# Mutating a nanobody against UPF0102 protein KC653_00345

The target, UPF0102 protein KC653_00345 from Bacteria candidate phyla: MKQELGRKGEQAAAAYLVREGFTVLAKNITIRAGEIDLLALAPCGTLVIVEVKTRASQRFGSSLESLSRKKQQSLKRTARILVKKMSWKRAWRIDLIGIDVMNHGRAQLRHIKNVELVH

The starting nanobody (VHH): QVQLQESGGGLVQPGGSLRLSCAASGLTSRISSMGWFRQAPGKEREFVAMIHLRIGLTDYADSVKGRFTISRDNGKNTVYLQMDSLKPEDTAVYYCAANTNGGSYSIKPESLNSWGQGTQVTVSS

A model of the two together, with the target as the first chain:
């Protein structure tokens, strides 16, 4: 259930990004440092590391309520390592996409650009 | 749906070099990354090297960094593993593996869904 929901959420996020003019470069990247859900180019050419959070919820916005301090630190570290391994020298950022799957199969998506992760 | 063919294994003295090749055929448009794993007798299969075919991301096991180089053939689904400064500890069956989940990249063996038959590499004096 959780894995299938997460996979469907990642597919929806990728489709959303394409509709918004992003180029999705890679999905589900696992390196030694950690995991990245999506990697994309914004229309402006910025490299975007995207964390996708999906929840089945009775209320909108619950998928964005908690990203643990530990997860935020891990994501930030993994993103920096990935950018370095790619030898990327241009602008890059981390975005969060939250997907809330409501009753009767409805889903709501929020895209938060350039998230400020914990110090 | 994806077939992987390794070649280039053999017997070599310590300090020597070998170049392994892995050619992919079949539904190759599904392949996002390719790499190498190895298994010595009595041991678990371990990661050696991986390359993402679109973005060029590479990764290496610590034990082979600086000695092994993964690369790809332009315009083809063939990857190579150049193995330099070989040691007896490198003796193993080397397997080519591919991720066929469109865009995915993982160095974990349980995430790879296409495997070659393996080629023996023996480093002995």
């Amino acid at each position: 259930m959780k894995q299938e929901l997460g996979r469907k959420g990642e597919q929806a996020a990728a489709a959303y990004l394409v509709r918004e003019g992003f180029t999705v470069l890679a999905k589900n990247i696992t390196i030694r440092a950690g995991e990245i859900d999506l990697l994309a180019l914004a229309p402006c050419g910025t490299l975007v590391i995207v964390e996708v959070k999906t929840r089945a919820s009775q209320r909108f916005g619950s998928s964005l309520e908690s990203l643990s301090r530990k997860k935020q630190q891990s994501l930030k570290r993994t993103a920096r390592i990935l950018v370095k391994k790619m030898s990327w020298k241009r602008a890059w950022r981390i975005d969060l996409i939250g997907i809330d799957v409501m009753n009767h199969g409805r889903a709501q998506l929020r895209h938060i650009k350039n998230v400020e992760l914990v110090h | 749906q994806v077939q992987l063919q390794e070649s280039g294994g053999g017997l070599v003295q310590p300090g020597g070099s070998l170049r392994l090749s892995c050619a992919a055929s079949g539904l190759t448009s599904r392949i996002s990354s390719m790499g190498w794993f190895r298994q010595a007798p009595g041991k678990e299969r371990e990661f050696v090297a991986m390359i993402h075919l679109r973005i060029g991301l590479t990764d290496y096991a610590d034990s082979v960094k600086g000695r092994f180089t993964i690369s790809r053939d332009n315009g083809k689904n063939t990857v190579y593993l150049q193995m330099d400064s070989l040691k007896p500890e490198d003796t193993a069956v080397y397997y080519c593996a591919a991720n066929t989940n469109g865009g995915s990249y993982s160095i974990k063996p349980e995430s790879l869904n296409s495997w070659g038959q393996g080629t023996q590499v023996t480093v002995s004096s």

The site combined a mostly strand-like stretch of the target, from V24 to E35, with the helical residues L82, K85 and M86. The nanobody's CDR3 ran along the strand, while its CDR2 touched both strand and helix. Numbering is sequential along each chain and follows no antibody scheme.

All complexes described here were modeled, and every binding outcome is a prediction, not a measurement. Each mutant was built on and compared with the reference, the best design up to that point.

## 1. D59->Y

D59, in CDR2, formed a salt bridge with the target's K85. Replacing it was predicted to be strongly deleterious, and the mutant could not be placed reliably on the target. Tyrosine is bulky and uncharged, so the lost charge pairing was a likely cause, perhaps along with crowding.

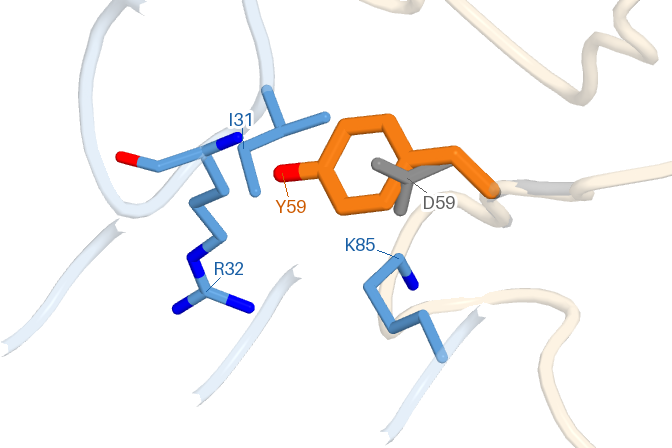
D59->Y laid onto the reference pose near I31, R32 and K85, with the old side chain gray, the new one orange and target residues blue. Each close-up shows one of several predicted models, with close polar atoms joined by dashes; the text follows the consensus of the predictions, so the two can differ.

## 2. H52->V/G102->D

H52 in CDR2 rested against target A26, and G102 in CDR3 only grazed target K27. The pair was predicted to be highly deleterious, leaving no dependable binding pose. Valine may have been too short to replace the ring, or aspartate may have disturbed the loop.

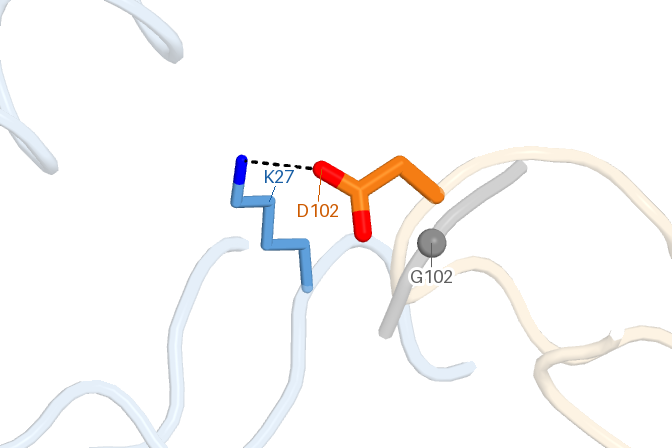
G102->D beside target K27.

## 3. G102->P/I107->V

Both CDR3 residues made only glancing contact, G102 with target K27 and I107 with target T30, I31 and R32. The prediction was deleterious. V107 made a backbone hydrogen bond with T30 and packed on I31, while P102 stayed marginal. Elsewhere, binder I55 lost touch with target M86. These mixed changes did not clearly explain the decline.

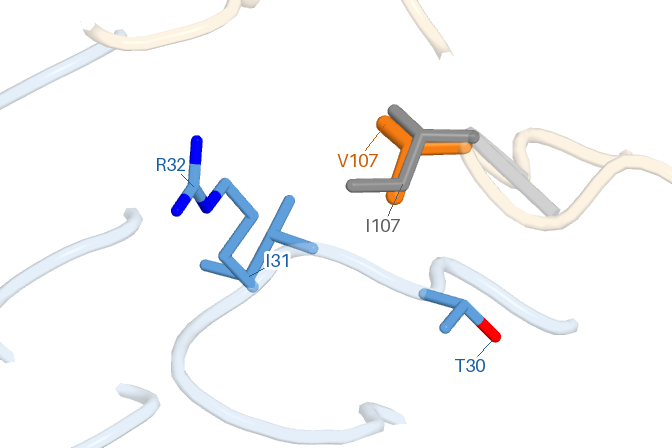
I107->V beside target T30, I31 and R32.

## 4. L57->E/G103->D

L57 in CDR2 lay against L82 and K85 on the target helix, and G103 in CDR3 made a backbone hydrogen bond with target K27. This mutant was predicted to be severely deleterious, with no credible pose. A carboxylate is costly to bury against leucine, and losing glycine could have strained the backbone pairing. Either might have been responsible.

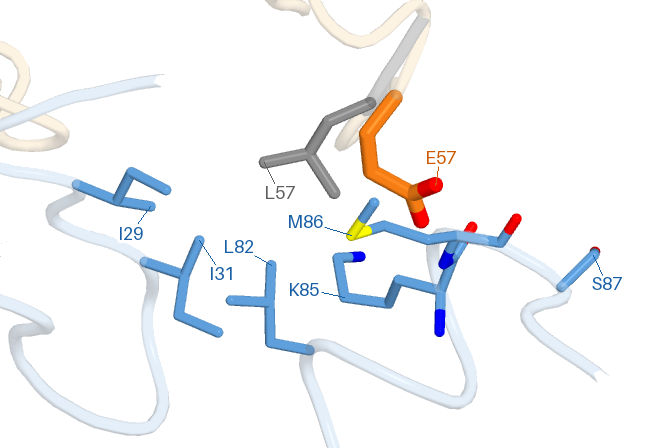
L57->E laid onto the reference pose, with target residues including I29, I31, L82, K85 and M86.

## 5. S104->P/I107->L

In CDR3, S104 brushed target K27 and N28, and I107 brushed target T30 through R32. A strongly deleterious effect was predicted, and the binding mode became uncertain. Proline lacks a backbone NH, and leucine favors extended conformations less than isoleucine does, so either could have upset the pairing with the target strand.

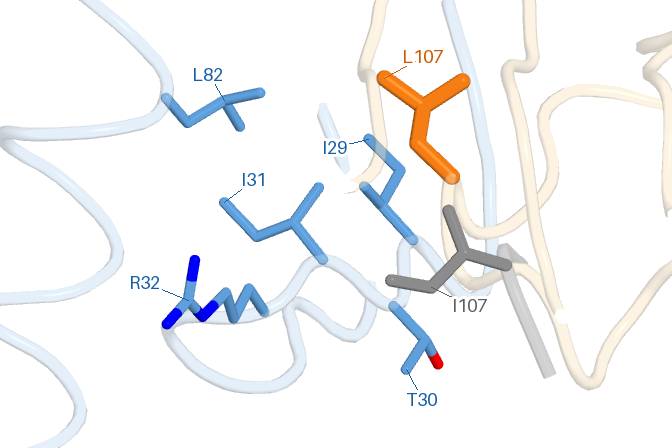
I107->L laid onto the reference pose near target I29, T30, I31, R32 and L82.

## 6. S104->A

This mutation removed only the hydroxyl of S104, at the fringe of target K27 and N28. It was predicted to be neutral and was not kept. A104 made a backbone hydrogen bond with K27, and binder I107 settled against target I31, without a net gain. The hydroxyl appeared dispensable.

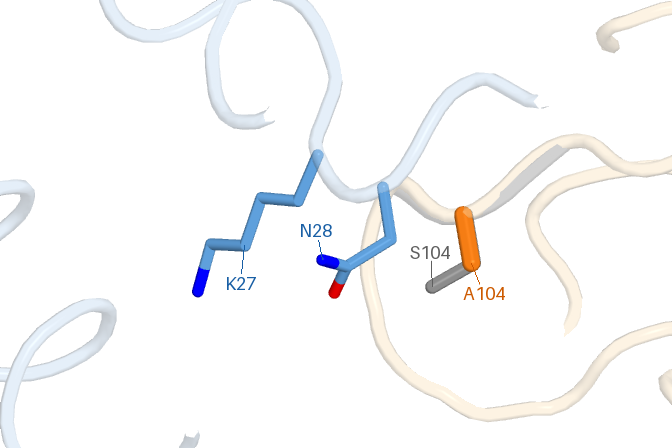
S104->A beside target K27 and N28.

## 7. S104->T/K108->L

S104 again had little contact, whereas K108 in CDR3 packed on target T30 and formed a salt bridge with target E35. Together the mutations were predicted to be deleterious. T104 remained peripheral, and L108 had no lasting contact with the target. The loss of lysine's reach and charge was the likelier cause, though it was not tested alone.

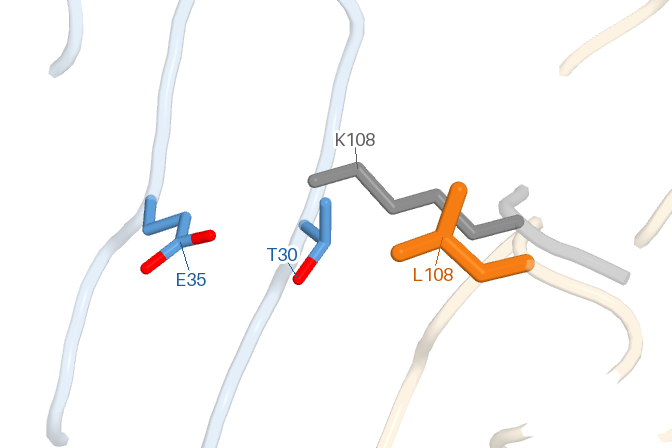
K108->L with target T30 and E35.

## 8. D59->F/G103->F

Aromatic rings replaced D59, the salt-bridge partner of target K85, and G103, which paired with the backbone of target K27. The result was predicted to be deleterious. F59 packed on target I31 and K85, while F103 kept the backbone bond and packed on target A26 and K27. Binder I107 also gained contact with I31.

However, the salt bridge was gone, binder R54 lost its hold on target V24 and L25, and binder I55 left target M86. The new packing apparently did not repay these losses.

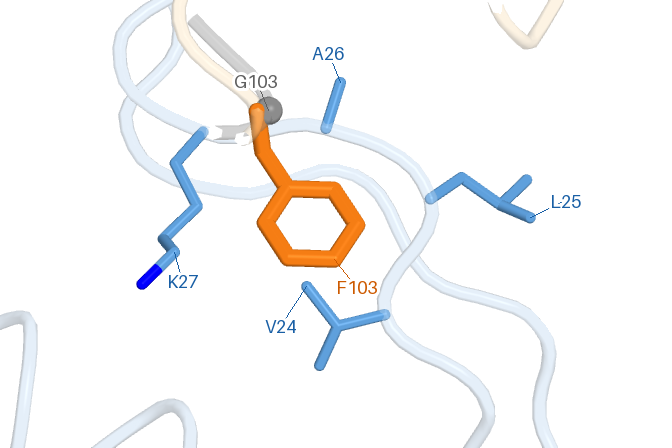
G103->F beside target V24, L25, A26 and K27.

## 9. G102->P/P109->E

In CDR3, G102 barely reached target K27, and P109 had no stable target contact. This combination was predicted to be beneficial and became the reference. Neither new residue added direct contacts, but binder I107 gained a backbone hydrogen bond with target T30 and packing on I31, while binder I55 lost target M86.

A change in loop shape was plausible. Yet mutant 3 shared P102 and similar contact changes and fared worse, so neither the proline nor those contacts sufficed as an explanation.

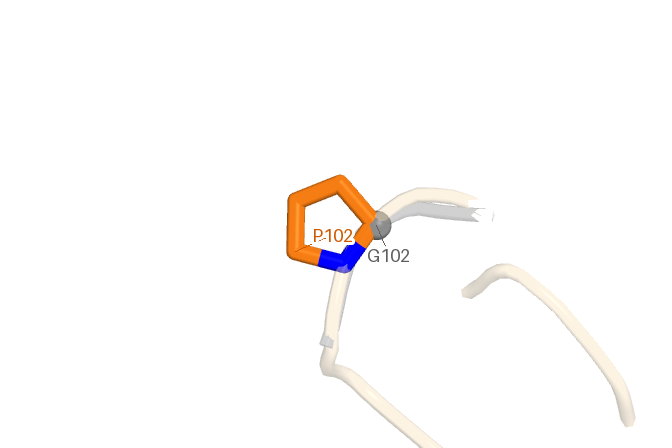
G102->P, with no target residue close enough to be drawn.

## 10. N101->R/Y105->F

N101 in CDR3 made no consistent target contact. Nearby Y105 packed on target I29 and I31 and hydrogen-bonded to T30 through the backbone. The pair was predicted to be beneficial, and both mutations were carried forward.

F105 preserved those contacts, suggesting that the ring mattered more than the hydroxyl. Binder D59 gained a hydrogen bond to the backbone of target R32, and binder I107 packed on T30. R101 lay near the like-charged target R7, ordinarily a liability, and its own contribution remained unknown.

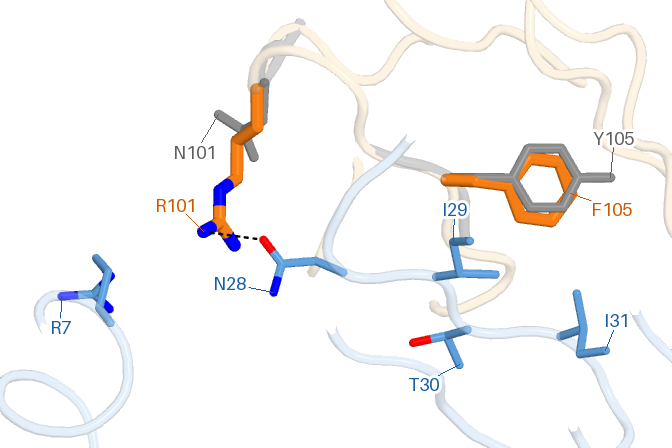
Y105->F and N101->R with target R7, N28, I29, T30 and I31.

## 11. L57->K/I107->V

L57 packed on target L82 and K85, while I107 now lay along target T30, I31 and R32, with a backbone bond to T30. The mutations were predicted to be strongly deleterious, and no convincing pose emerged. Lysine was the more suspect change, since it brought positive charge to a greasy contact next to K85.

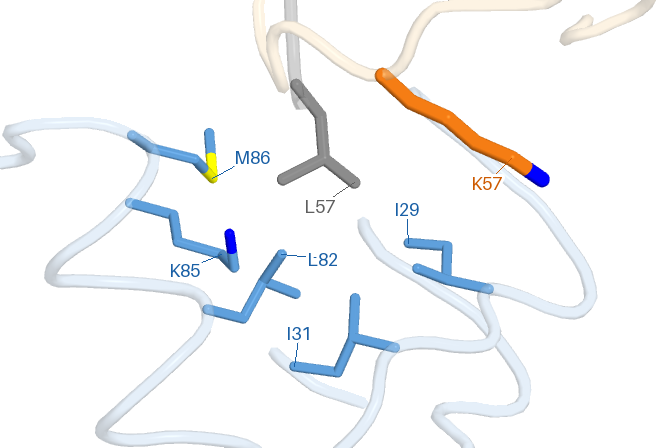
L57->K among target I29, I31, L82, K85 and M86.

## 12. S104->A/I107->V

S104 still skimmed target K27 and N28, and I107 lay along target T30 through R32. Trimming both was predicted to be beneficial, and this mutant became the reference. A104 stayed peripheral, and V107 retained the backbone bond and the packing on T30 and I31.

Valine keeps the beta branching that suits a strand, but no new contact explained the gain. Since V107 had also appeared in two deleterious mutants, its value probably depended on the accompanying residues.

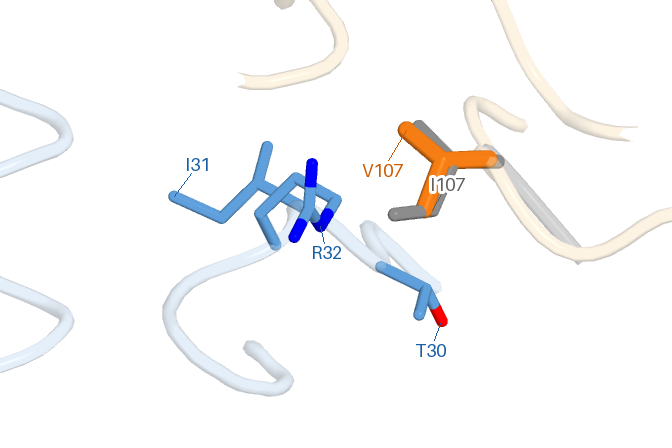
I107->V next to target T30, I31 and R32.

## 13. L57->W/F105->H

Both original side chains made nonpolar contacts, L57 with target L82 and K85, and F105 with target I29 and I31. The prediction was severely deleterious, with no trustworthy pose. Tryptophan may have been too large beside the helix, and histidine too polar for the isoleucines.

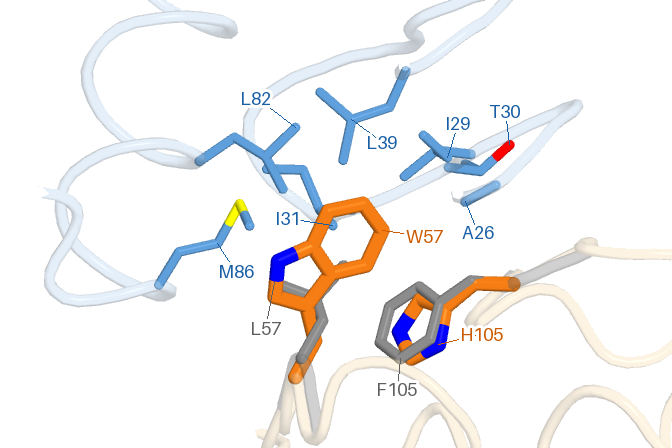
L57->W and F105->H with target residues including I29, I31, L39, L82 and M86.

## 14. N99->D

N99, near the start of CDR3, had no persistent contact with the target. Changing it alone was predicted to be beneficial, and D99 entered the reference. It also stayed off the target, although binder D59 gained packing on target K85. The effect was presumably indirect, perhaps through loop conformation or a better charge match to this lysine- and arginine-bearing site.

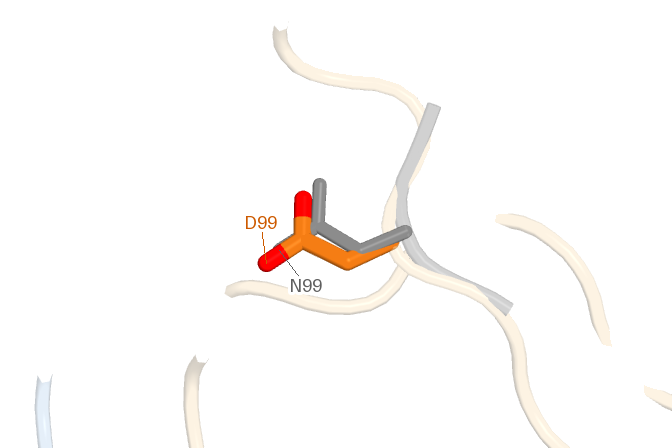
N99->D, with no target residue near enough to be shown.

## 15. A104->S/S111->D

A104 lightly touched target K27 and N28, and S111, later in CDR3, had no regular target contact. The pair was predicted to be neutral, so the reference stood. S104 hydrogen-bonded to the backbone of K27, and D111 just reached target T30. An exposed hydrogen bond often gains little because it replaces one to water.

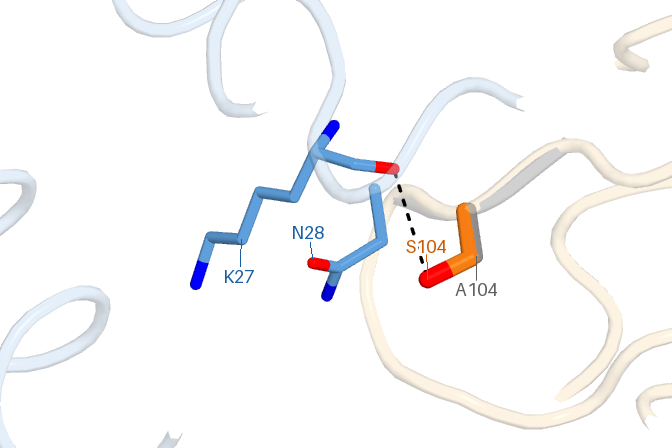
A104->S beside target K27 and N28.

## 16. A104->Y/V107->I

A104 sat at the edge of target K27 and N28, while V107 paired with the T30 backbone and packed along T30 through R32. Enlarging both was predicted to be strongly deleterious. Y104 packed on K27 and N28 and hydrogen-bonded to N28, and I107 kept valine's contacts.

Elsewhere, binder F47, H52 and D59 lost their packing on target R32, A26 and K85, respectively. Because I107 had been accommodated earlier, the bulky tyrosine was the likelier cause, perhaps by shifting the nanobody.

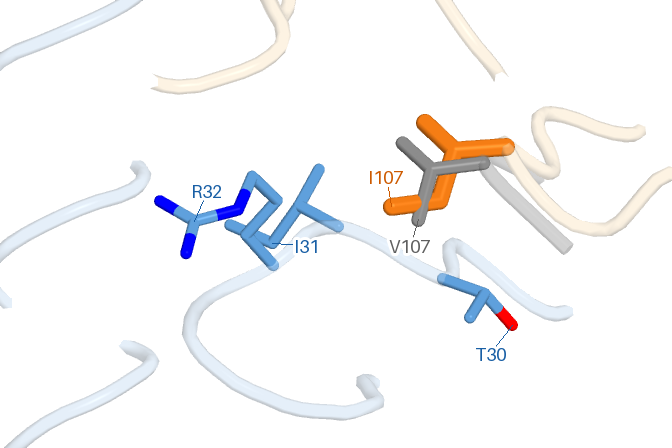
V107->I beside target T30, I31 and R32.

## The final design

The best design overall was mutant 14: QVQLQESGGGLVQPGGSLRLSCAASGLTSRISSMGWFRQAPGKEREFVAMIHLRIGLTDYADSVKGRFTISRDNGKNTVYLQMDSLKPEDTAVYYCAADTRPGAFSVKEESLNSWGQGTQVTVSS

It carried N99->D/N101->R/G102->P/S104->A/Y105->F/I107->V/P109->E, all in CDR3. It was predicted to bind far better than the starting nanobody, with a confidently modeled interface.

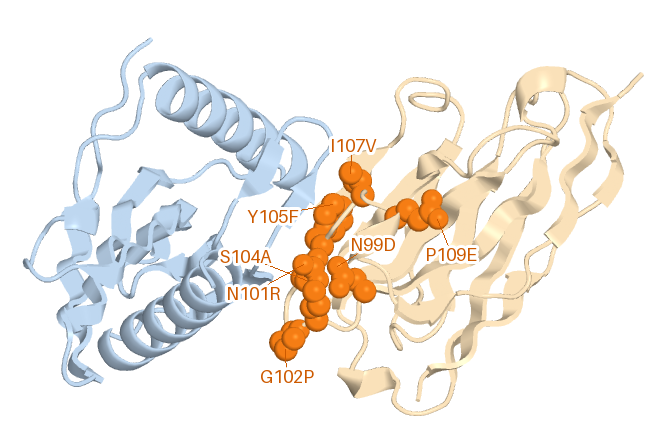
The final complex, with the target pale blue, the binder pale orange and side chains that differ from the start as orange spheres.

## What the target wanted from a binder

The predictions favored a CDR3 that paired with the target backbone, G103 with K27 and both F105 and V107 with T30. They favored a nonpolar ring at binder position 105 against target I29 and I31, a beta-branched residue at 107, and alanine or serine at 104. In CDR2, the best design kept H52 on target A26, R54 and I55 on target L25, and the medium-sized, nonpolar L57 against the helix.

Charge pairs framed this core: binder D59 with target K85, framework D62 with target R32, and binder K108 with target E35. Gains also came from changing CDR3 residues with little target contact, most clearly N99->D.

The predictions argued against aromatics at binder position 59, losing the lysine at 108, charge or bulk at 57, replacing G103, and proline or tyrosine at 104. Only the aromatic at 59 was tested alone, so the other warnings were less certain. New local contacts were a poor bargain when established ones were lost elsewhere.